A nanobody against a YceI family protein

The nanobody covered a largely hydrophobic surface of a YceI family protein from Bacteroidota, where helices, strands and loops met, with a few polar side chains among them. All structures and binding effects described here were computed, and none was measured.

Target sequence: MSAVCNFTIPFGGNADEVFTKAKNVVESQGGIFTGDAHSGNFTIEVFGNKIAGDYTMTGNDLTINITDKPFFVPCATIESMLKSKLA

Starting nanobody: EVQLVESGGGLVKPGGSLRLSCAASGFTFDDYTMAWFRQAPGKEREFVSAIGFLGLTQYADSVKGRFTISRDNAKNSLYLQMNSLRAEDTAVYYCAALQGNGGPYYTAETYDYWGQGTLVTVSS

Structure prediction before any mutation:
């Protein structure tokens, strides 16, 4: 499935900490998170709306490909939320 | 300890507007689905609106287009802007919080925390 959003979030410090934070965000919403500090994928359902994607971490960059989202959720909204949670 | 405190209720004429607020404390506000329910005299508590992760919203059909739910995560506050009010909107309005995977957002029984309610009366 092609990405409907693609963005890269630079991070300082430890990729393991970023992985843990990302996993916690997904699981706090009842989602499924699979992977490690290098790559993985996730799915969340909110009010019956699916948000799904995959990620890779290279150096100090987290690259996220959103493969499914509601049309009315802007990509920028997802990016801003992740930047906030992962800081 | 968890607290949800509603405010902003009052008496208003049909066609008028009110803005309800709910101040939250004691839990990680941004991780919860927040909702408004209402209960008219002699009726069961009914779903009004919810706002969840990524700002996603749901509205009961009876309020769609007239009510707007919003949240301010920095202030741990939930809001309900009620426009074009009608007599049938008269009720006690409750703020409620549901952990992300705790159940259906429209079912009162699934909500973990509740406020005391604020009365809205729409009358000529």
């Amino acid at each position: 499935m092609s990405a409907v959003c693609n963005f890269t979030i630079p991070f300082g410090g430890n990729a393991d900490e970023v992985f843990t934070k990302a996993k916690n965000v997904v699981e706090s919403q009842g989602g499924i998170f699979t992977g490690d500090a290098h790559s993985g994928n996730f799915t969340i359902e909110v009010f019956g709306n699916k948000i799904a994607g995959d990620y890779t971490m290279t150096g100090n960059d987290l690259t996220i490909n959103i493969t499914d989202k509601p049309f009315f959720v802007p990509c920028a909204t997802i990016e801003s939320m992740l930047k906030s949670k992962l800081a | 300890e968890v607290q949800l405190v509603e405010s902003g209720g009052g008496l208003v004429k049909p066609g008028g507007s009110l803005r309800l607020s709910c101040a939250a404390s004691g839990f990680t506000f941004d991780d919860y689905t927040m909702a408004w329910f209402r209960q008219a005299p002699g009726k069961e508590r009914e779903f009004v609106s919810a706002i969840g992760f990524l700002g996603l919203t749901q509205y009961a059909d009876s309020v769609k287009g007239r009510f707007t739910i919003s949240r301010d995560n920095a202030k741990n506050s939930l809001y309900l802007q009620m426009n074009s009010l009608r007599a049938e909107d008269t009720a006690v309005y409750y703020c409620a919080a549901l952990q992300g995977n705790g159940g259906p957002y429209y079912t009162a029984e699934t909500y973990d925390y509740w406020g005391q309610g604020t009365l809205v009366t729409v009358s000529s």

Numbering is sequential along each chain, not by an antibody scheme. In the starting model, the binder's CDR2 laid F53, L54 and L56 on the hydrophobic patch, while its T33, A50, Q58 and Y105 gathered around target F47. From CDR1, D30 and D31 formed salt bridges with target K85. Each variant was made from, and compared with, the best design so far, called the parent.

The first variant, L56V/Q58F, changed two CDR2 residues: L56 had rested on target V46, F47, F72 and V73, and Q58 on F47. It was predicted to bind far worse. No reliable complex emerged, so neither the shorter side chain nor the added ring could yet be blamed.

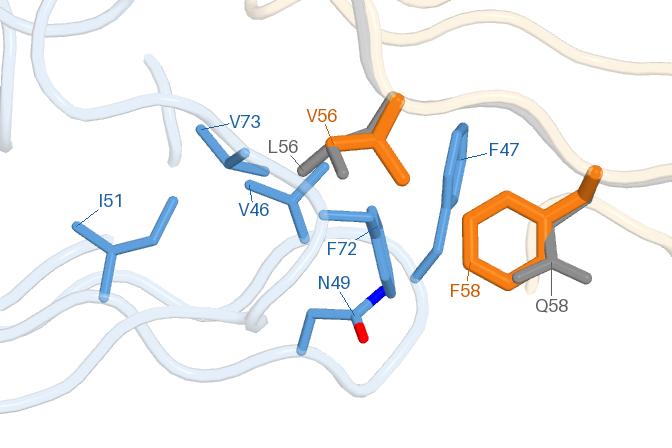
L56V/Q58F is shown near target V46, F47, F72 and V73, with old side chains gray, new ones orange and target residues blue. In every panel, a dashed line is a polar contact in that particular model; a bond that most other predictions lack is treated as absent in the text.

Q99R/N101G altered CDR3, where Q99 had no lasting contact and N101 grazed target Q29 and G30. The pair came out ahead in the prediction and became the parent. R99 and G101 engaged the target no more than their predecessors, leaving the gain unexplained by contacts.

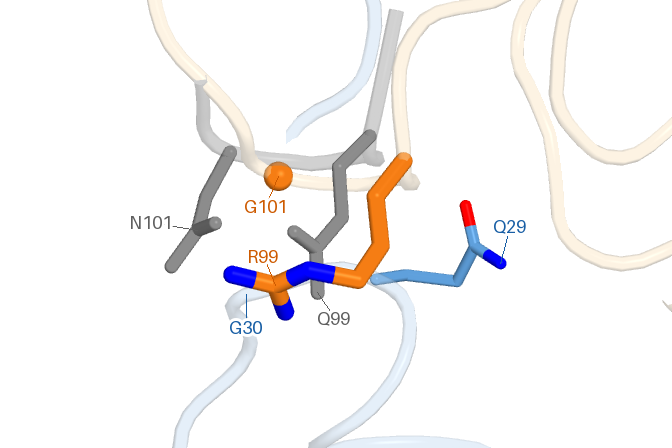
Q99R/N101G is shown with target Q29 and G30.

L56I reshaped the CDR2 leucine, which in this parent lay against target V46, F47 and F72. The swap was expected to enhance affinity and was kept. I56 met target V46, N49, F72 and V73, and binder L54 also reached V73. Branching closer to the backbone probably fitted the same hydrophobic bulk more snugly to this surface.

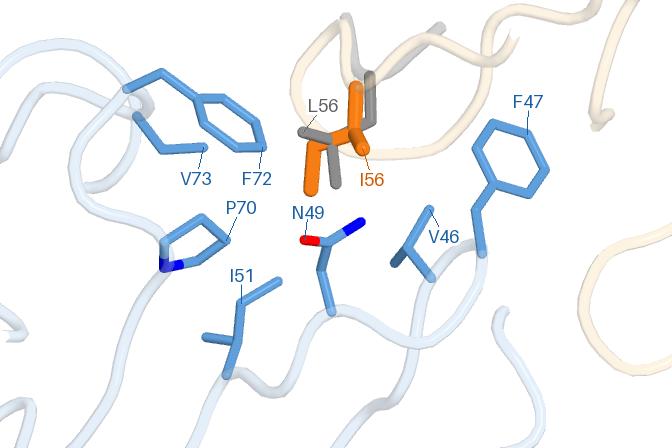
L56I is shown among target V46, F47, N49, F72 and V73.

F53Q put an amide in place of the CDR2 ring that touched target V25, Q29, I44, V46 and M81. Predicted binding was far weaker, and the nanobody could not be placed with confidence. A flexible, polar glutamine was probably a poor filling for so nonpolar a hollow.

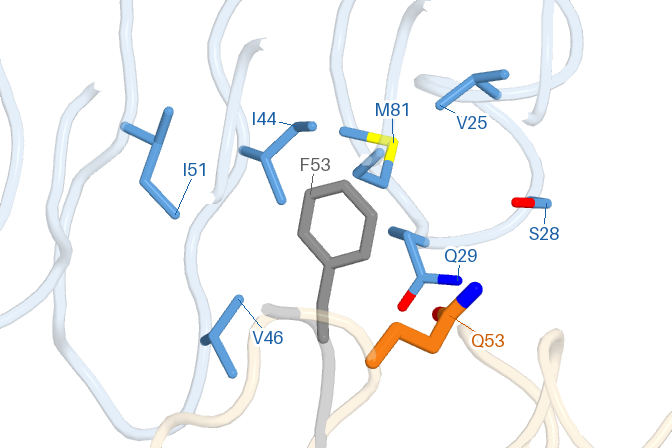
F53Q is shown with target V25, Q29, I44, V46 and M81.

Q58F, on its own, replaced the glutamine beside target F47. This variant fell far behind in the prediction, with no dependable binding geometry. The ring may have crowded F47 instead of stacking on it. This swap could account for the result of L56V/Q58F, so the effect of valine remained unknown.

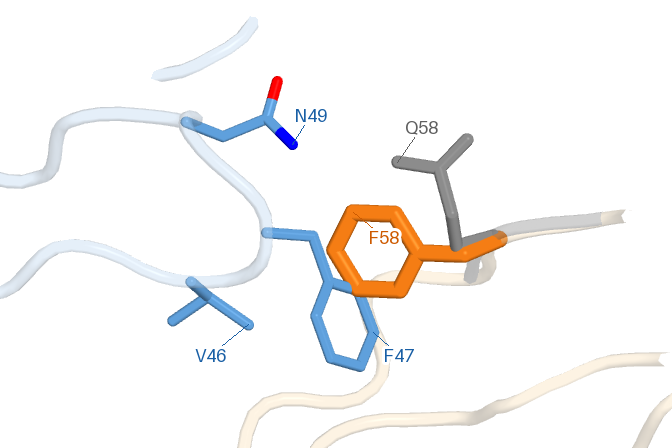
Q58F is shown beside target V46, F47 and N49.

G100A/G103S replaced two CDR3 glycines, the first brushing target S28, Q29 and G30, the second without a steady partner. The variant was predicted to bind better and became the parent. A100 settled against target Q29, while S103 stayed free. Binder D30 gained a backbone hydrogen bond with Q29, and D31 traded its salt bridge for a hydrogen bond to target S28. Added packing or a stiffer loop may have helped, but the swaps were not separated.

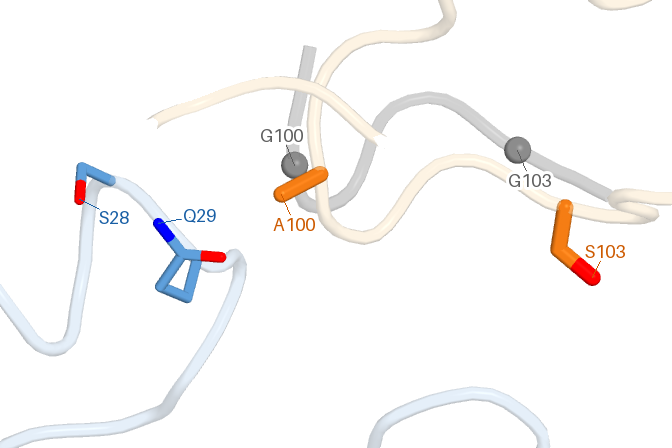
G100A/G103S is shown with target S28 and Q29.

A50Y/T57M involved two CDR2 neighbours of target F47, with A50 lying against it and T57 only skimming it. The pair was expected to reduce affinity sharply, and no convincing complex was found. Tyrosine plausibly overfilled the space beside F47, although methionine may have contributed.

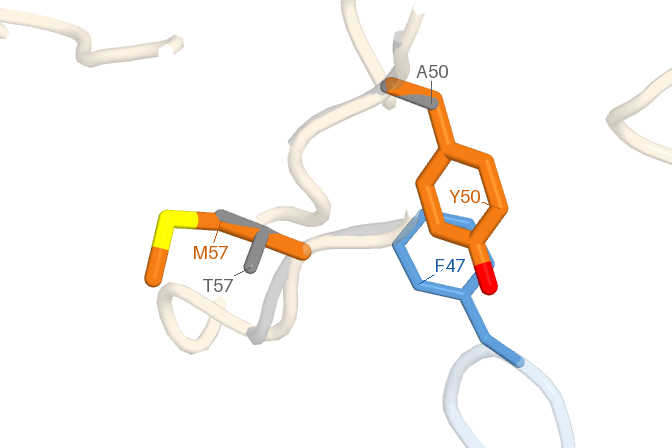
A50Y/T57M is shown beside target F47.

D31S exchanged the CDR1 aspartate that hydrogen-bonded to target S28. Predicted binding was weaker. Serine made only glancing contact with S28 and Q29, suggesting that the reach or charge of the carboxylate mattered.

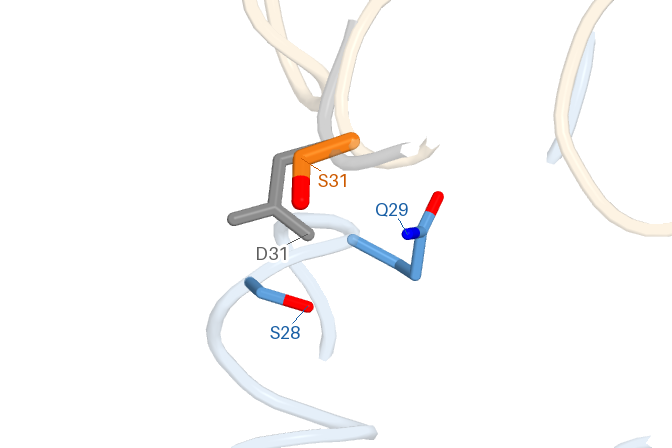
D31S is shown with target S28 and Q29.

In G52I/L54V, the original CDR2 glycine had lightly touched target V46 and F47, and the leucine had nestled among I51, V73, I78 and M81. The variant came out far behind in the prediction and had no well-defined placement. Crowding at position 52, lost reach at 54, or both could have been responsible.

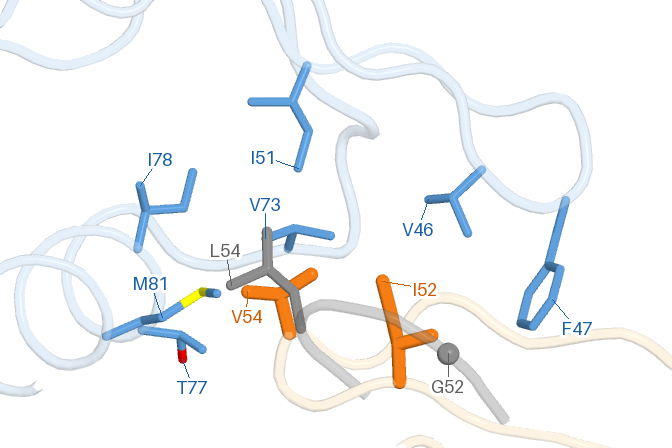
G52I/L54V is shown with target V46, F47, I51, V73, I78 and M81.

G52A added just a methyl group to that glycine near target V46 and F47. It was predicted to bind worse. A52 pressed on F47, but binder L54 lost target I51, as though the new contact had nudged the loop out of its seat.

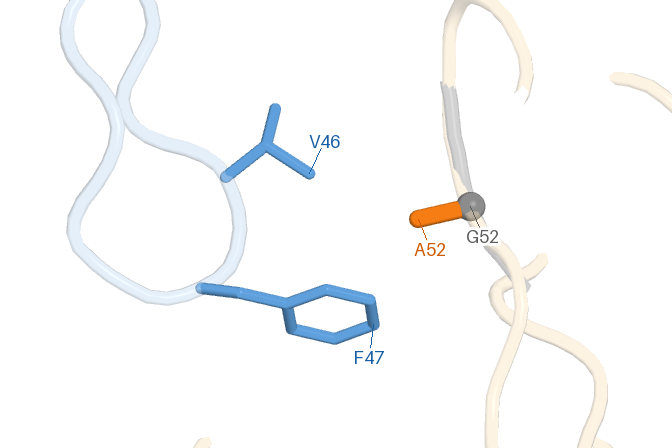
G52A is shown beside target V46 and F47.

L54F enlarged the leucine held by target I51, V73, I78 and M81. The swap was expected to reduce affinity. The ring reached target I44 and L82 but left V73. Meanwhile binder D30 lost its bonds to target Q29 and K85, which D31 took up in place of S28. The extra bulk apparently shifted the interface at a cost that the new packing did not repay.

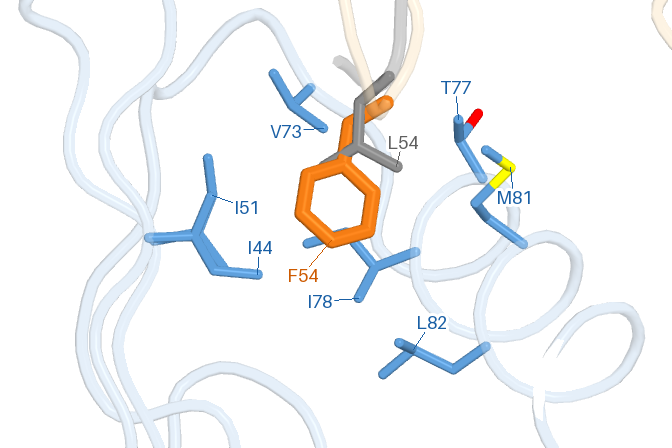
L54F is shown among target I44, I51, V73, I78, M81 and L82.

D30K reversed the charge of the CDR1 residue that had a salt bridge to target K85 and a backbone hydrogen bond with Q29. Predicted binding was much weaker. K30 now lay near K85, and repulsion in place of attraction was the likely cause, even though binder D31 left target S28 to pair with that lysine.

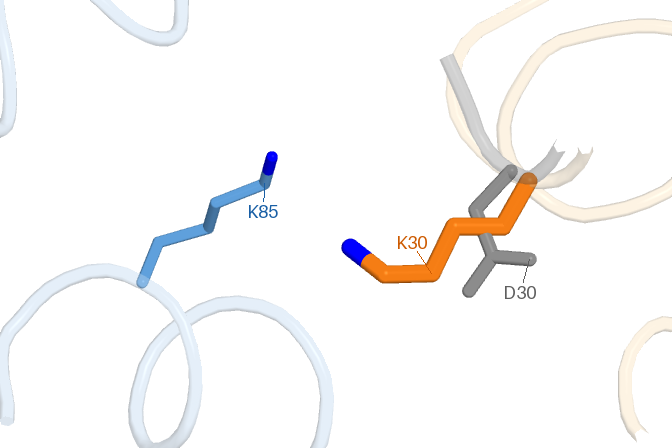
D30K is shown with target K85.

F53Y added a hydroxyl to the ring seated on target Q29, I44, V46 and M81. The variant was predicted to bind far worse. Tyrosine kept Q29 and M81 but lost I44 and V46; binder L54 also lost target V73, and the D30 and D31 hydrogen bonds disappeared. Together with F53Q, this suggested a site that tolerated polar groups poorly.

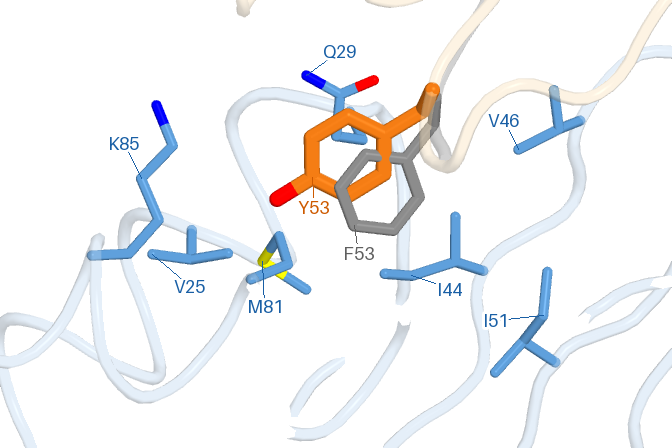
F53Y is shown with target Q29, I44, V46 and M81.

A100H/Y105I changed the CDR3 residues that leaned on target Q29 and F47, respectively. It came out far behind in the prediction. Both new residues kept those partners, while binder D30 lost its backbone hydrogen bond and D31 regained target K85. These modest changes did not explain so large a loss or single out either swap.

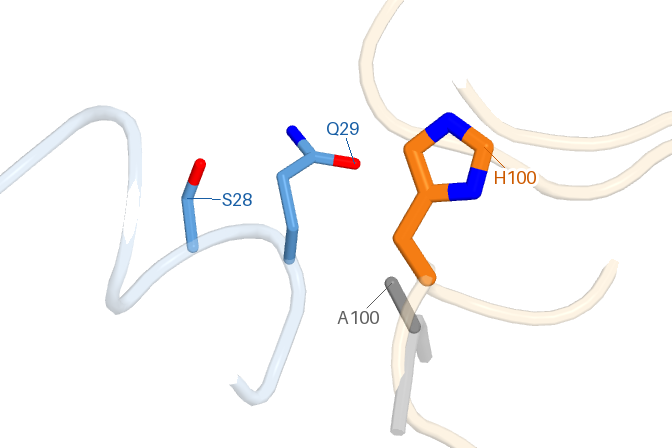
A100H is shown beside target S28 and Q29.

D31T/G52A replaced the aspartate bonded to target S28 and the glycine near V46 and F47. The pair was expected to reduce affinity greatly. T31 made a backbone hydrogen bond with target Q29 as binder D30 lost its own. Binder A52 and I56 met target F47, and L54 again parted from target I51. Since G52A alone had cost less, the swap at 31 probably added to the penalty.

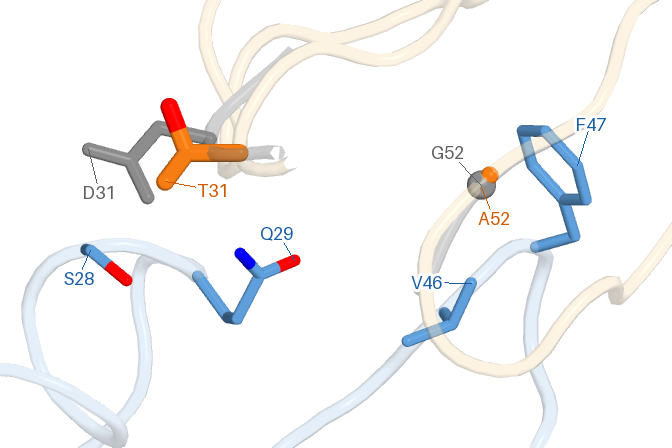
D31T/G52A is shown with target S28, Q29, V46 and F47.

T33M lengthened a CDR1 side chain that lay against target F47. Predicted binding was weaker. Methionine still touched F47, so the contacts offered no clear reason; the compact threonine may simply have fitted better.

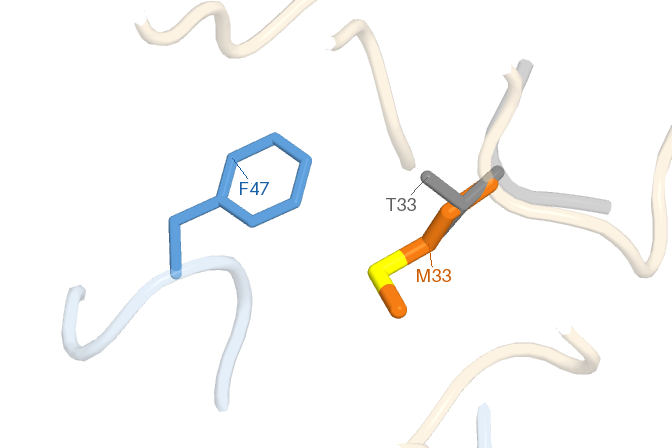
T33M is shown beside target F47.

G52I/Q58D changed the CDR2 glycine bordering target V46 and F47 and the glutamine resting on F47. It was predicted to bind much worse, and no trustworthy complex formed. Isoleucine may have been too large where even alanine had been unfavorable, and a charge beside F47 may also have hurt.

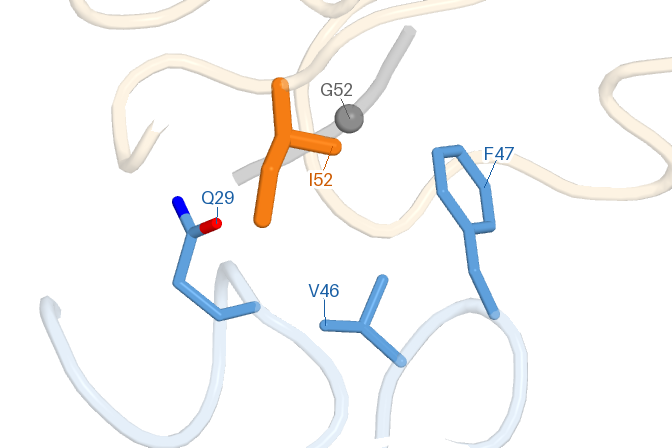
G52I is shown with target Q29, V46 and F47.

R99K/A100G altered CDR3, where R99 grazed target S28 and A100 lay on Q29. Predicted binding was about the same, and the parent was retained. K99 had no steady partner, and G100 only brushed the target. The D30 and D31 hydrogen bonds were lost, but a new one between the backbones of binder G101 and target Q29 may have compensated. Alanine at 100 thus seemed dispensable, at least alongside K99.

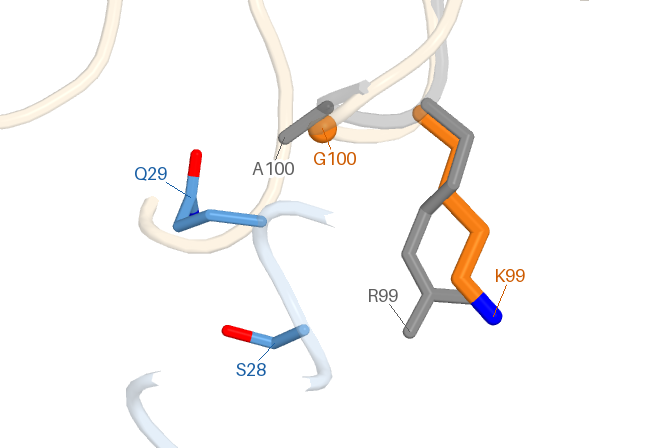
R99K/A100G is shown with target S28 and Q29.

The best design overall carried L56I/Q99R/G100A/N101G/G103S and was predicted to bind far better than the starting nanobody.

Final nanobody: EVQLVESGGGLVKPGGSLRLSCAASGFTFDDYTMAWFRQAPGKEREFVSAIGFLGITQYADSVKGRFTISRDNAKNSLYLQMNSLRAEDTAVYYCAALRAGGSPYYTAETYDYWGQGTLVTVSS

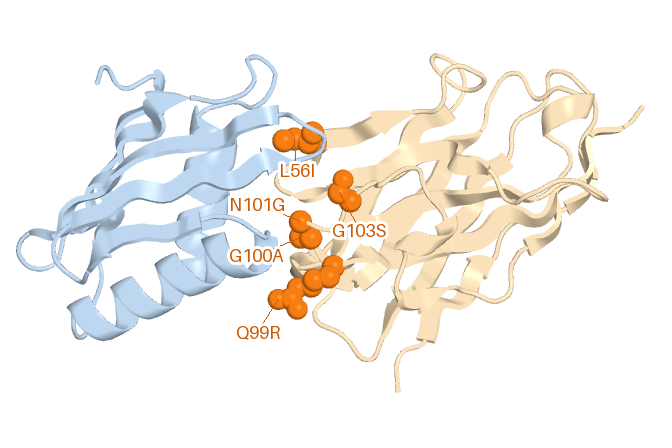
The final complex is shown with the target pale blue, the binder pale orange and the side chains that differ from the start as orange spheres.

The predictions favored a closely fitted hydrophobic CDR2: phenylalanine at 53 against target I44, V46 and M81, leucine at 54 against I51, V73, I78 and M81, and isoleucine at 56 against V46, F72 and V73, with glycine at 52. Around target F47, they preferred the binder's original T33, A50, Q58 and Y105, although A50 and Y105 were changed only in pairs with other positions. At the polar edge, they favored aspartates at 30 and 31, facing target K85, Q29 and S28. The gains in CDR3 came with R99, A100, G101 and S103, none of which could be credited alone. The changes to avoid, by these predictions, were polarity at 53, positive charge at 30, a side chain at 52, an aromatic ring at 54 and extra bulk around target F47.